# A nanobody against a Pseudomonas fimbrial protein

The starting design was a nanobody that lay across the strands of a Pseudomonas fimbrial protein, engaging them mainly through CDR2 and CDR3. All structures and binding outcomes here were computed, and none was measured experimentally.

Target: MAFDAYIQIDSIPGEALDEKYSKWIEVLGYDFGVSQSTSATASSAGGATSGRTSVTHFTFTKYLDSASCKLMEASCTGQHLKAVKLALCRAGGDKLKYFEIILEEVIIAEYSQSVDTGVPVEVVQLNYGRIKTTYTQQRRHDGSGGGNIAGGWDRIGNRK

Starting nanobody: QVQLQESGGGLVQAGGSLRLSCAASGILDNIIAVAWYRQTPGKQRERIAIIKQSGSIKYVDSVKGRFTISRDDAKNTMYLQMNSLIPEDTAVYYCNLLQLRGLRVSQFWGRGTQVTVSS

Modelled complex:
């Protein structure tokens, strides 16, 4: 199944032309993760215990576009961004969003640009204080939005 | 390293079809996009079709509806099906692969394959 990914940063517009995502940043790919340390012992606990939650940076890749200069500047200054939104949309006429990630209390931890031949390609890493995810279940034949299932983590407060 | 090899180019009459193939070899982890470009003499290379890491496929307007990009991950091969060819499609066609290593993206290119569309 093919799908599109877009990122919105209010103070840093991109060049997306899609009607729903006008001026969002077109994304080649993104990656993030969460892990929980565990220990497994044969002791009184009888199994693994949870430790501390660890998150990776949120990383995305893009071609050079109108957002690039401001992304670099924001990384240099340590600009605090209140929110960064990622939308993942199914292919189709309506471009219905089925997954959303909202990062809050964001700093651009890394900006890099590489070029050899062709258009420069960039990597942007975000450090964030909170992450919220929303999955929207698709209705069958009409493709309209269904129910929402949400999750999140507050790194600053060490809580959901 | 990644190596790319195109095949399938040649001479075809207007209205005809060709299928280009791009075989990839080497270390193929962390691929963020694969694309077809074309270049006519005196002009810059133009990206005409792309498959992004997200599975999204995009085409430039001049080839929409006529060209189809696809990939076969089992064979590490990307394809460009080119239908309803016109003389303006005459160009050298290049396959391109973007690979993320740490905080750097490497671009890899094939040697190119000539497509010539006669009227």
């Amino acid at each position: 199944m093919a799908f599109d990914a877009y990122i919105q940063i209010d103070s840093i517009p991109g060049e997306a032309l899609d009607e729903k995502y006008s001026k969002w940043i077109e994304v080649l790919g993104y990656d993030f993760g969460v892990s929980q340390s565990t220990s497994a012992t044969a002791s009184s606990a009888g199994g693994a215990t949870s430790g501390r939650t660890s998150v990776t940076h949120f990383t995305f890749t893009k071609y050079l576009d109108s957002a690039s200069c401001k992304l670099m500047e924001a990384s240099c200054t340590g600009q605090h961004l209140k929110a960064v939104k990622l939308a993942l949309c199914r292919a189709g006429g309506d471009k219905l969003k089925y997954f959303e990630i909202i990062l809050e209390e964001v700093i651009i931890a890394e900006y890099s640009q590489s070029v050899d031949t062709g258009v420069p390609v960039e990597v942007v890493q975000l450090n964030y204080g909170r992450i919220k995810t929303t999955y929207t279940q698709q209705r069958r034949h009409d493709g309209s939005g269904g129910g929402n299932i949400a999750g999140g983590w507050d790194r600053i407060g060490n809580r959901k | 390293q990644v190596q790319l090899q195109e095949s399938g180019g040649g001479l075809v009459q207007a209205g005809g079809s060709l299928r280009l193939s791009c075989a990839a070899s080497g270390i193929l982890d962390n691929i963020i996009a694969v694309a077809w470009y074309r270049q006519t003499p005196g002009k810059q290379r133009e990206r005409i079709a792309i498959i992004k890491q997200s599975g999204s496929i995009k085409y430039v307007d001049s080839v929409k509806g006529r060209f189809t990009i696809s990939r076969d991950d089992a064979k590490n091969t990307m394809y460009l099906q080119m239908n309803s060819l016109i003389p303006e499609d005459t160009a050298v066609y290049y396959c391109n692969l973007l690979q993320l290593r740490g905080l750097r993206v490497s671009q890899f290119w094939g040697r190119g394959t000539q497509v010539t569309v006669s009227s």

Residues are numbered sequentially along each chain, not by an antibody scheme. CDR2 sat against the target's Phe3, Asp4 and Leu28, while CDR3 ran along its Glu110 to Ser114 strand and covered its Val121. Between them, the nanobody's Arg47, Ile50 and Leu98 gathered around target Tyr63. Each mutant was made from, and compared with, the best design so far, called the working design.

## CDR1 and CDR2 on the target's strands

The first mutant had leucine in place of Ile32, which rested on target Thr61. It ranked about the same and was not kept. Leucine met the same threonine, so either aliphatic shape seemed to serve.

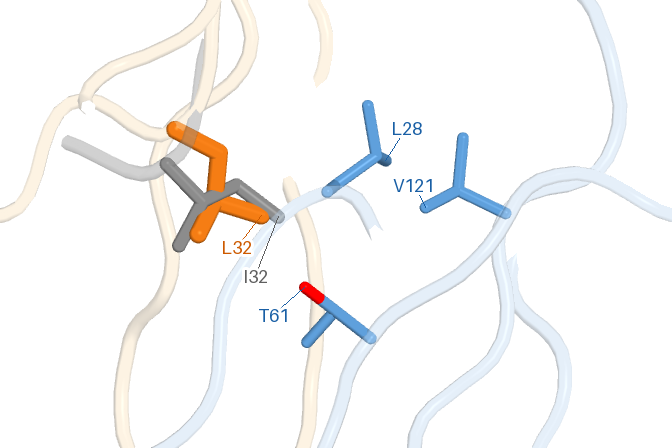
Leucine (orange) in place of Ile32 (gray), with target Leu28, Thr61 and Val121 (blue). Each close-up shows one of several predicted models, with close polar atoms joined by dashes; a bond that most other predictions lack is treated as absent in the text.

Next came arginine in place of Lys58, which formed a salt bridge with target Asp4 and lay near the like charge of target Lys95. Predicted affinity was essentially unchanged, and lysine stayed. Arginine paired with the target's Asp4, Asp18 and Glu26 and hydrogen-bonded to its Tyr6. The cost of stripping water from those charges may have offset the added contacts.

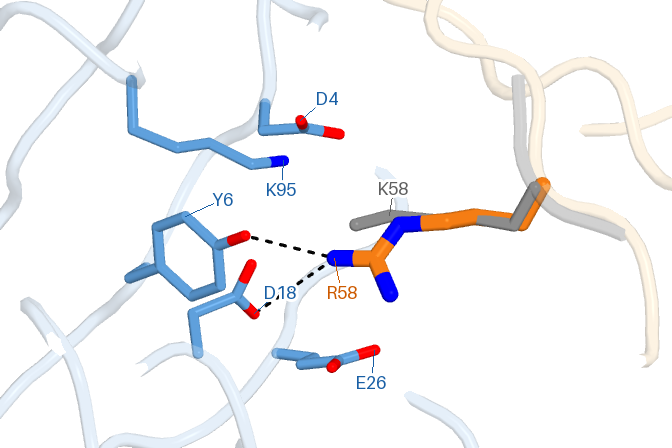
Arginine in place of Lys58, with target Asp4, Tyr6, Asp18, Glu26 and Lys95.

Tryptophan went in place of Lys52, which lay against target Leu28. This mutant ranked far lower and was dropped. It could not be placed reliably on the target, perhaps because a rigid indole did not fit where a slender, flexible lysine had.

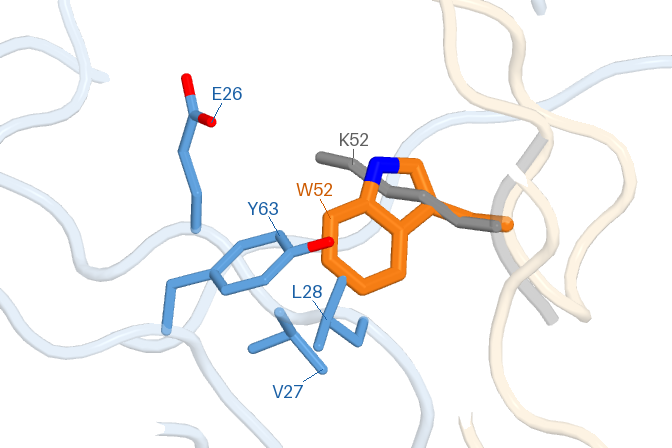
Tryptophan in place of Lys52, overlaid on the earlier pose, with target Glu26, Val27, Leu28 and Tyr63.

## CDR3 and the patch around target Tyr63

Alanine in place of Leu98 shortened a side chain that touched target Tyr63 and Val121. Predicted affinity was lower, so leucine remained. Alanine made no lasting contact, and the nanobody's Lys58 lost its salt bridge to target Asp4. Leucine's length was probably needed to cover this nonpolar surface.

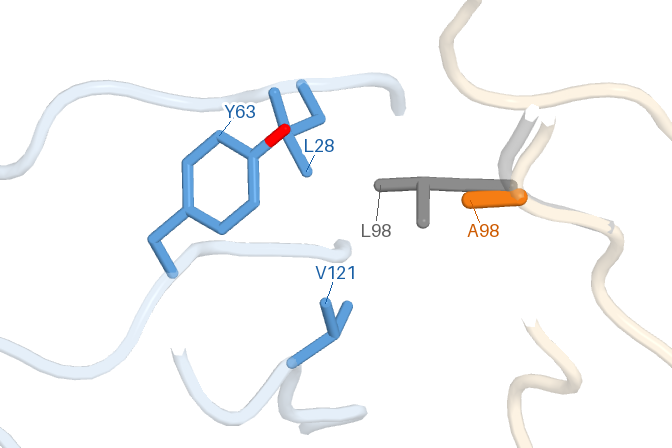
Alanine in place of Leu98, with target Leu28, Tyr63 and Val121.

A double mutant carried serine in place of Arg104 and leucine in place of Gln107. The arginine had hydrogen-bonded to target Ser112, while the glutamine bonded to the backbone of target Val119 and touched Val121. The pair ranked far lower and was discarded. No dependable complex emerged. Lost hydrogen bonds were a plausible cause, but neither substitution could be singled out.

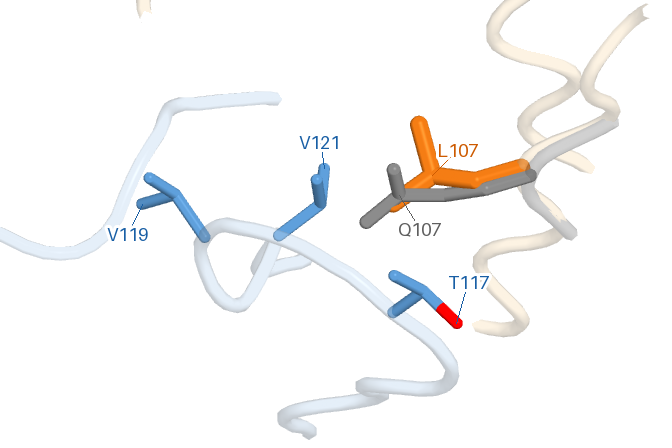
Leucine in place of Gln107, overlaid on the earlier pose, with target Thr117, Val119 and Val121.

Isoleucine was then put in place of Ala33, which only grazed target Leu28. The mutant ranked lower and was set aside. Isoleucine reached target Leu28 and Tyr63, but the nanobody shifted. It gained contacts with the target's Ala2, Leu28 and Val119, while its Ile32 left target Thr61 and its Arg47 and Ile50 left Tyr63. The added bulk apparently pushed it into a less favorable seat.

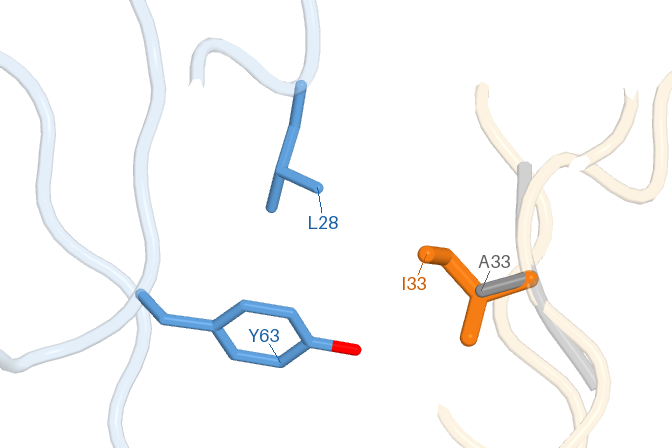
Isoleucine in place of Ala33, with the earlier nanobody overlaid on the new pose beside target Leu28 and Tyr63.

## The CDR2 turn beside target Phe3

Glycine in place of Ser56 removed a side chain that touched and hydrogen-bonded to target Asp4. Predicted affinity was higher, and this became the working design. Gly56 formed a main-chain hydrogen bond with the backbone of target Phe3. The nanobody's Lys52 took over the Asp4 salt bridge from Lys58, and its Val105 lost a backbone bond to target Ser114. Glycine's small size and flexibility likely let the turn settle against the target strand.

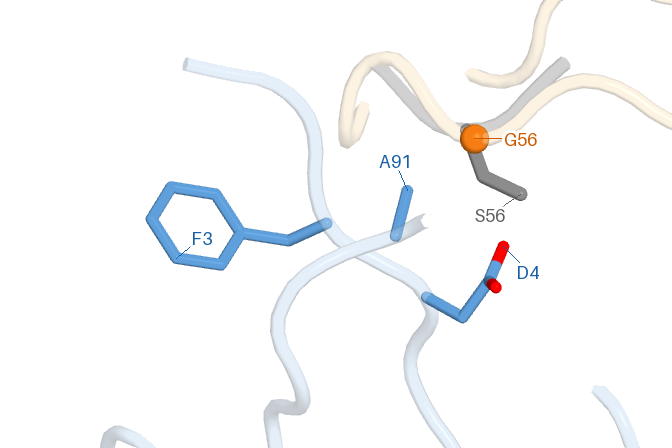
Glycine in place of Ser56, with target Phe3, Asp4 and Ala91.

Histidines followed in place of both Gly55, which brushed target Ala2 and Phe3, and Gly56, with its backbone bond to Phe3. The result ranked far lower, and both glycines stayed. His55 only skimmed Ala2. His56 touched target Phe3, Asp4 and Ala91 and hydrogen-bonded to Asp4, and the nanobody's Val105 regained its bond to target Ser114. The main-chain bond from position 56 was gone, however, suggesting that one or both rings disturbed the turn.

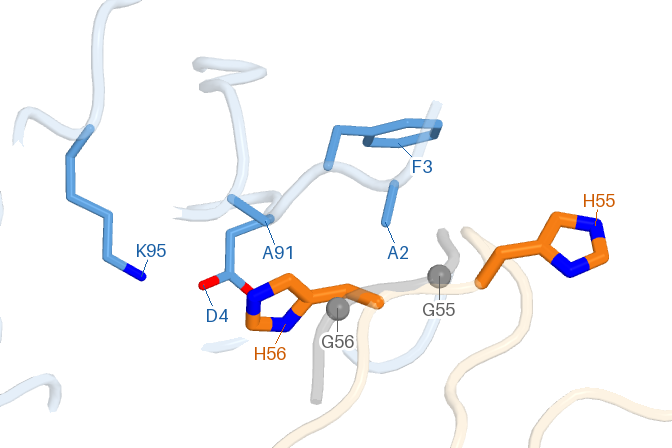
Histidines in place of Gly55 and Gly56, with target Ala2, Phe3, Asp4, Ala91 and Lys95.

## Along CDR1

Threonine went in place of Ile31, which had no persistent contact with the target. The ranking hardly moved, and isoleucine was retained. Threonine found no partner either, as would be expected for a position outside the interface.

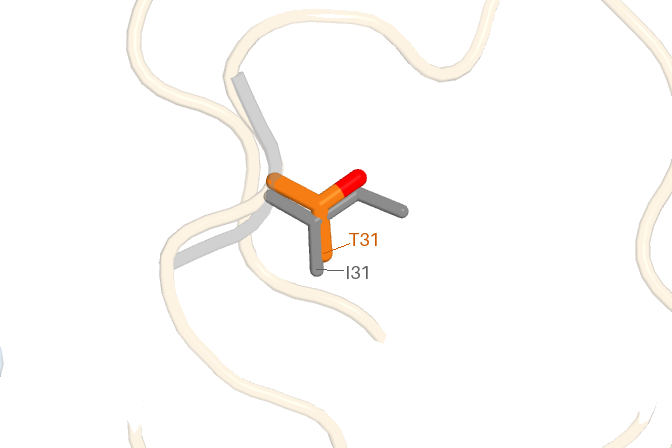
Threonine in place of Ile31, with no target residue near enough to draw.

Another mutant had tryptophan in place of Ala33, the residue lightly touching target Leu28. Its predicted affinity was far lower, and it was not carried forward. There was no trustworthy pose to inspect, but together with the isoleucine result this suggested little spare room at position 33.

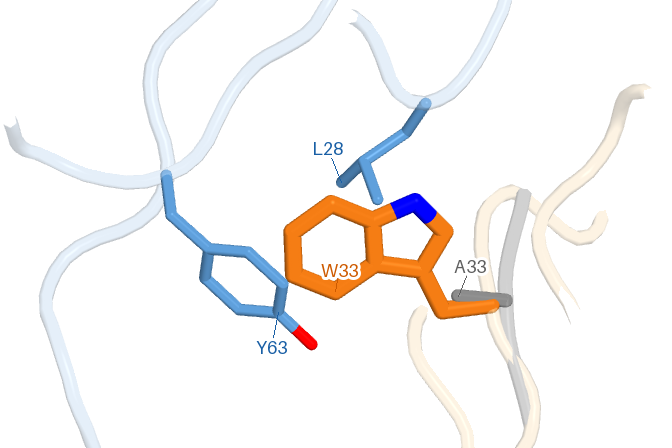
Tryptophan in place of Ala33, overlaid on the earlier pose, with target Leu28 and Tyr63.

## The CDR2 and CDR3 flanks

Methionine in place of Gln53 came with proline in place of Leu103. The glutamine had shared a backbone hydrogen bond with target Leu28 and touched Gly29. The leucine had rested on target Glu110, its backbone bonded to Ser112. This combination ranked far lower and was abandoned. Met53 lost steady contact, and Pro103 kept only the Ser112 bond. The nanobody's Leu100 also left target Thr61, while its Ile32 met target Leu28. Both flanks seemed to loosen, so either substitution could have been responsible.

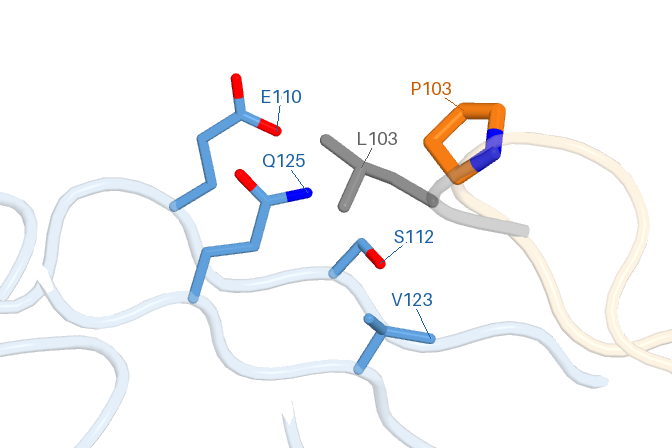
Proline in place of Leu103, with target Glu110, Ser112, Val123 and Gln125.

Leucine in place of Ser54 was combined with arginine in place of Lys58. The serine had touched target Phe3 and bonded to its backbone through both side chain and main chain. The lysine by now paired with target Asp18 and Glu26. The mutant ranked higher, and both substitutions entered the working design.

Leu54 kept the main-chain bond and nestled against target Phe3 and Tyr30, aromatic partners well suited to a nonpolar side chain. Arg58 kept the salt bridges and added a hydrogen bond to target Tyr6. Elsewhere, the nanobody's Lys52 paired with target Glu26 and its Val105 recovered the bond to target Ser114. This mutant alone could not show which substitution mattered.

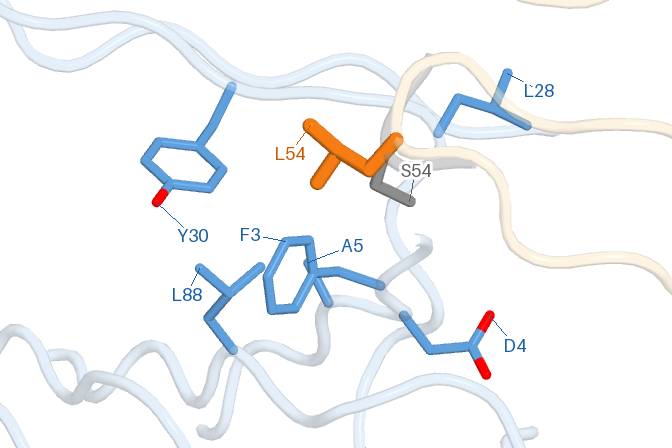
Leucine in place of Ser54, with target Phe3, Asp4, Ala5, Leu28, Tyr30 and Leu88.

Serine was tried in place of Leu103, which now lay on target Glu110 and Gln125 with its backbone bonded to Ser112. Predicted affinity stayed about level, and leucine was kept. Serine preserved the backbone bond and hydrogen-bonded to Glu110, although the nanobody's Leu100 slipped off target Thr61. On this polar surface, a hydrogen bond could apparently stand in for packing.

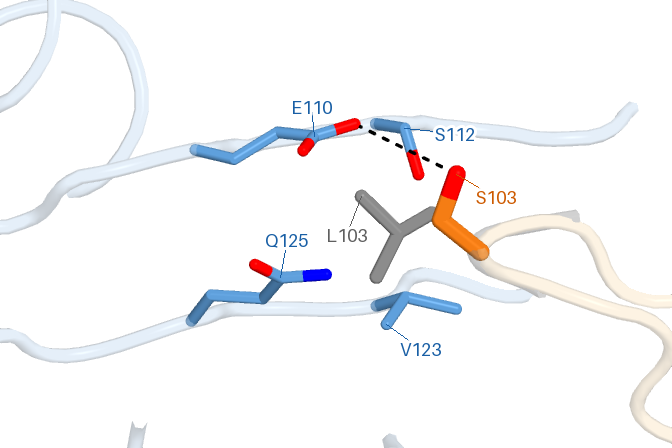
Serine in place of Leu103, with target Glu110, Ser112, Val123 and Gln125.

Lysine then returned in place of Arg58, which engaged target Tyr6, Asp18 and Glu26 close to Lys95. The two designs ranked alike, and arginine remained. Lysine held only the Glu26 salt bridge, while the nanobody's Lys52 lost its own to that residue. Since arginine had again made little difference, the earlier gain most likely came from Leu54.

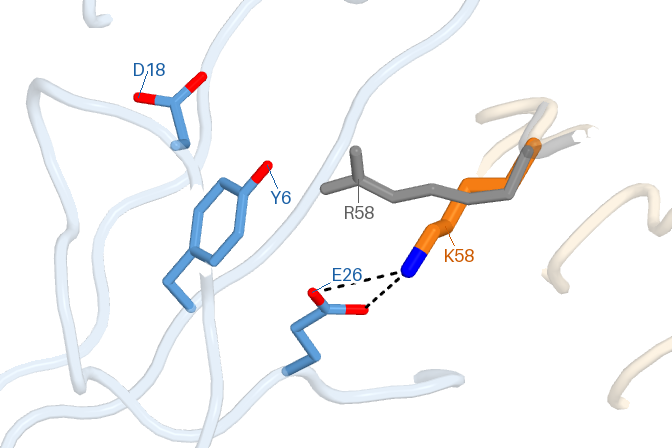
Lysine in place of Arg58, with target Tyr6, Asp18 and Glu26.

Serine in place of Gly55 was paired with tyrosine in place of Arg104. Both old residues made only glancing contacts, the glycine with target Ala2 and Phe3 and the arginine with target Gln113, Ser114 and Val123. Predicted affinity came out lower, and neither was adopted. Ser55 pressed against Ala2 and Tyr104 against Ser114, so the contacts did not explain the drop.

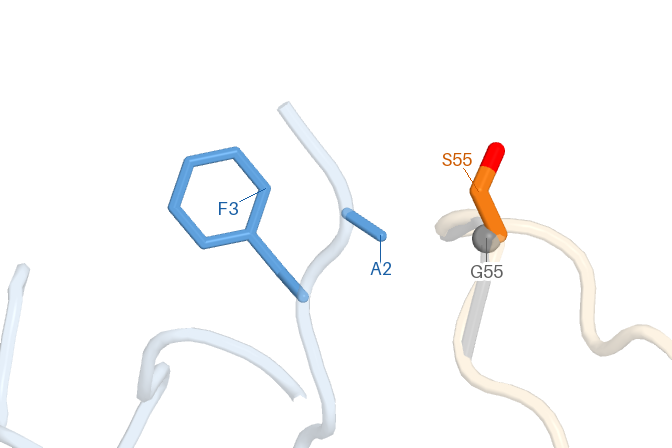
Serine in place of Gly55, with target Ala2 and Phe3.

## The base of CDR3 and the target's Val115 to Val119 loop

Histidine went in place of Gln107, which touched target Asp116 and hydrogen-bonded to the backbone of Val119. The mutant ranked higher and became the working design. His107 hydrogen-bonded to target Ser114 and lay against it, Val115, Asp116 and Val121. In the nanobody framework, Tyr37 met target Gly118 and bonded to the Val119 backbone, and Arg45 bonded to target Thr117. The nanobody's Gln53 let go of target Leu28 and Gly29, and its Leu100 of target Thr61. A compact ring able to both pack and hydrogen-bond probably helped seat the target loop against the framework.

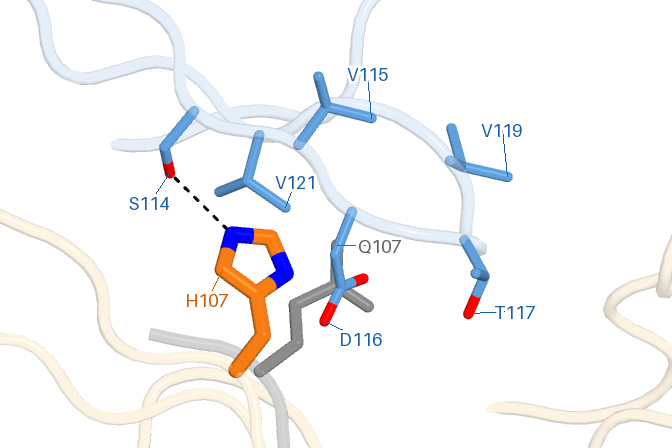
Histidine in place of Gln107, with target Ser114, Val115, Asp116, Thr117, Val119 and Val121.

## The whole interface

That mutant was the best overall, with leucine in place of Ser54, glycine in place of Ser56, arginine in place of Lys58 and histidine in place of Gln107. It ranked far higher than the starting design, and its interface was predicted with confidence.

Final nanobody: QVQLQESGGGLVQAGGSLRLSCAASGILDNIIAVAWYRQTPGKQRERIAIIKQLGGIRYVDSVKGRFTISRDDAKNTMYLQMNSLIPEDTAVYYCNLLQLRGLRVSHFWGRGTQVTVSS

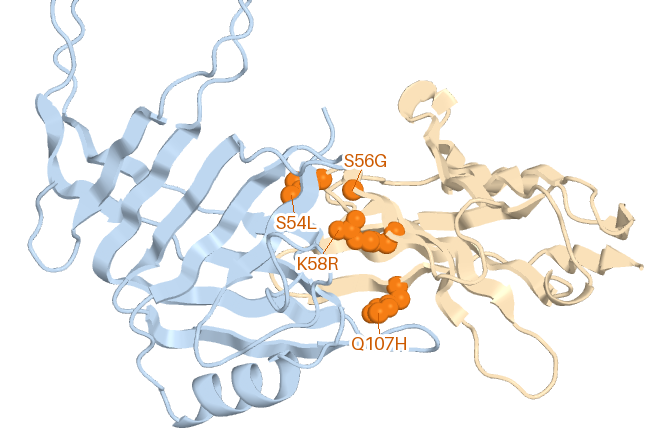
The final complex, with the target pale blue, the nanobody pale orange and side chains that differ from the start as orange spheres.

The predictions favored a CDR2 turn bonded backbone to backbone with target Phe3, with glycine at nanobody position 56 and a nonpolar leucine at 54 reaching target Tyr30. In the middle, they favored keeping Leu98 over target Tyr63 and Val121, and Lys52 across target Leu28, within reach of the acidic Asp4 and Glu26. At nanobody position 107 they preferred histidine's polar ring, with framework Tyr37, Arg45 and Trp109 holding the neighboring target loop.

The nanobody tolerated lysine or arginine at 58, leucine or serine at 103, and modest changes at 31 and 32. The predictions argued against bulk at 33, tryptophan at 52 and shortening Leu98. They also warned against replacing the turn's glycines or Arg104, though that evidence came from double mutants. Extra contacts alone did not ensure higher predicted affinity, particularly when they displaced backbone pairing or the packing around target Tyr63.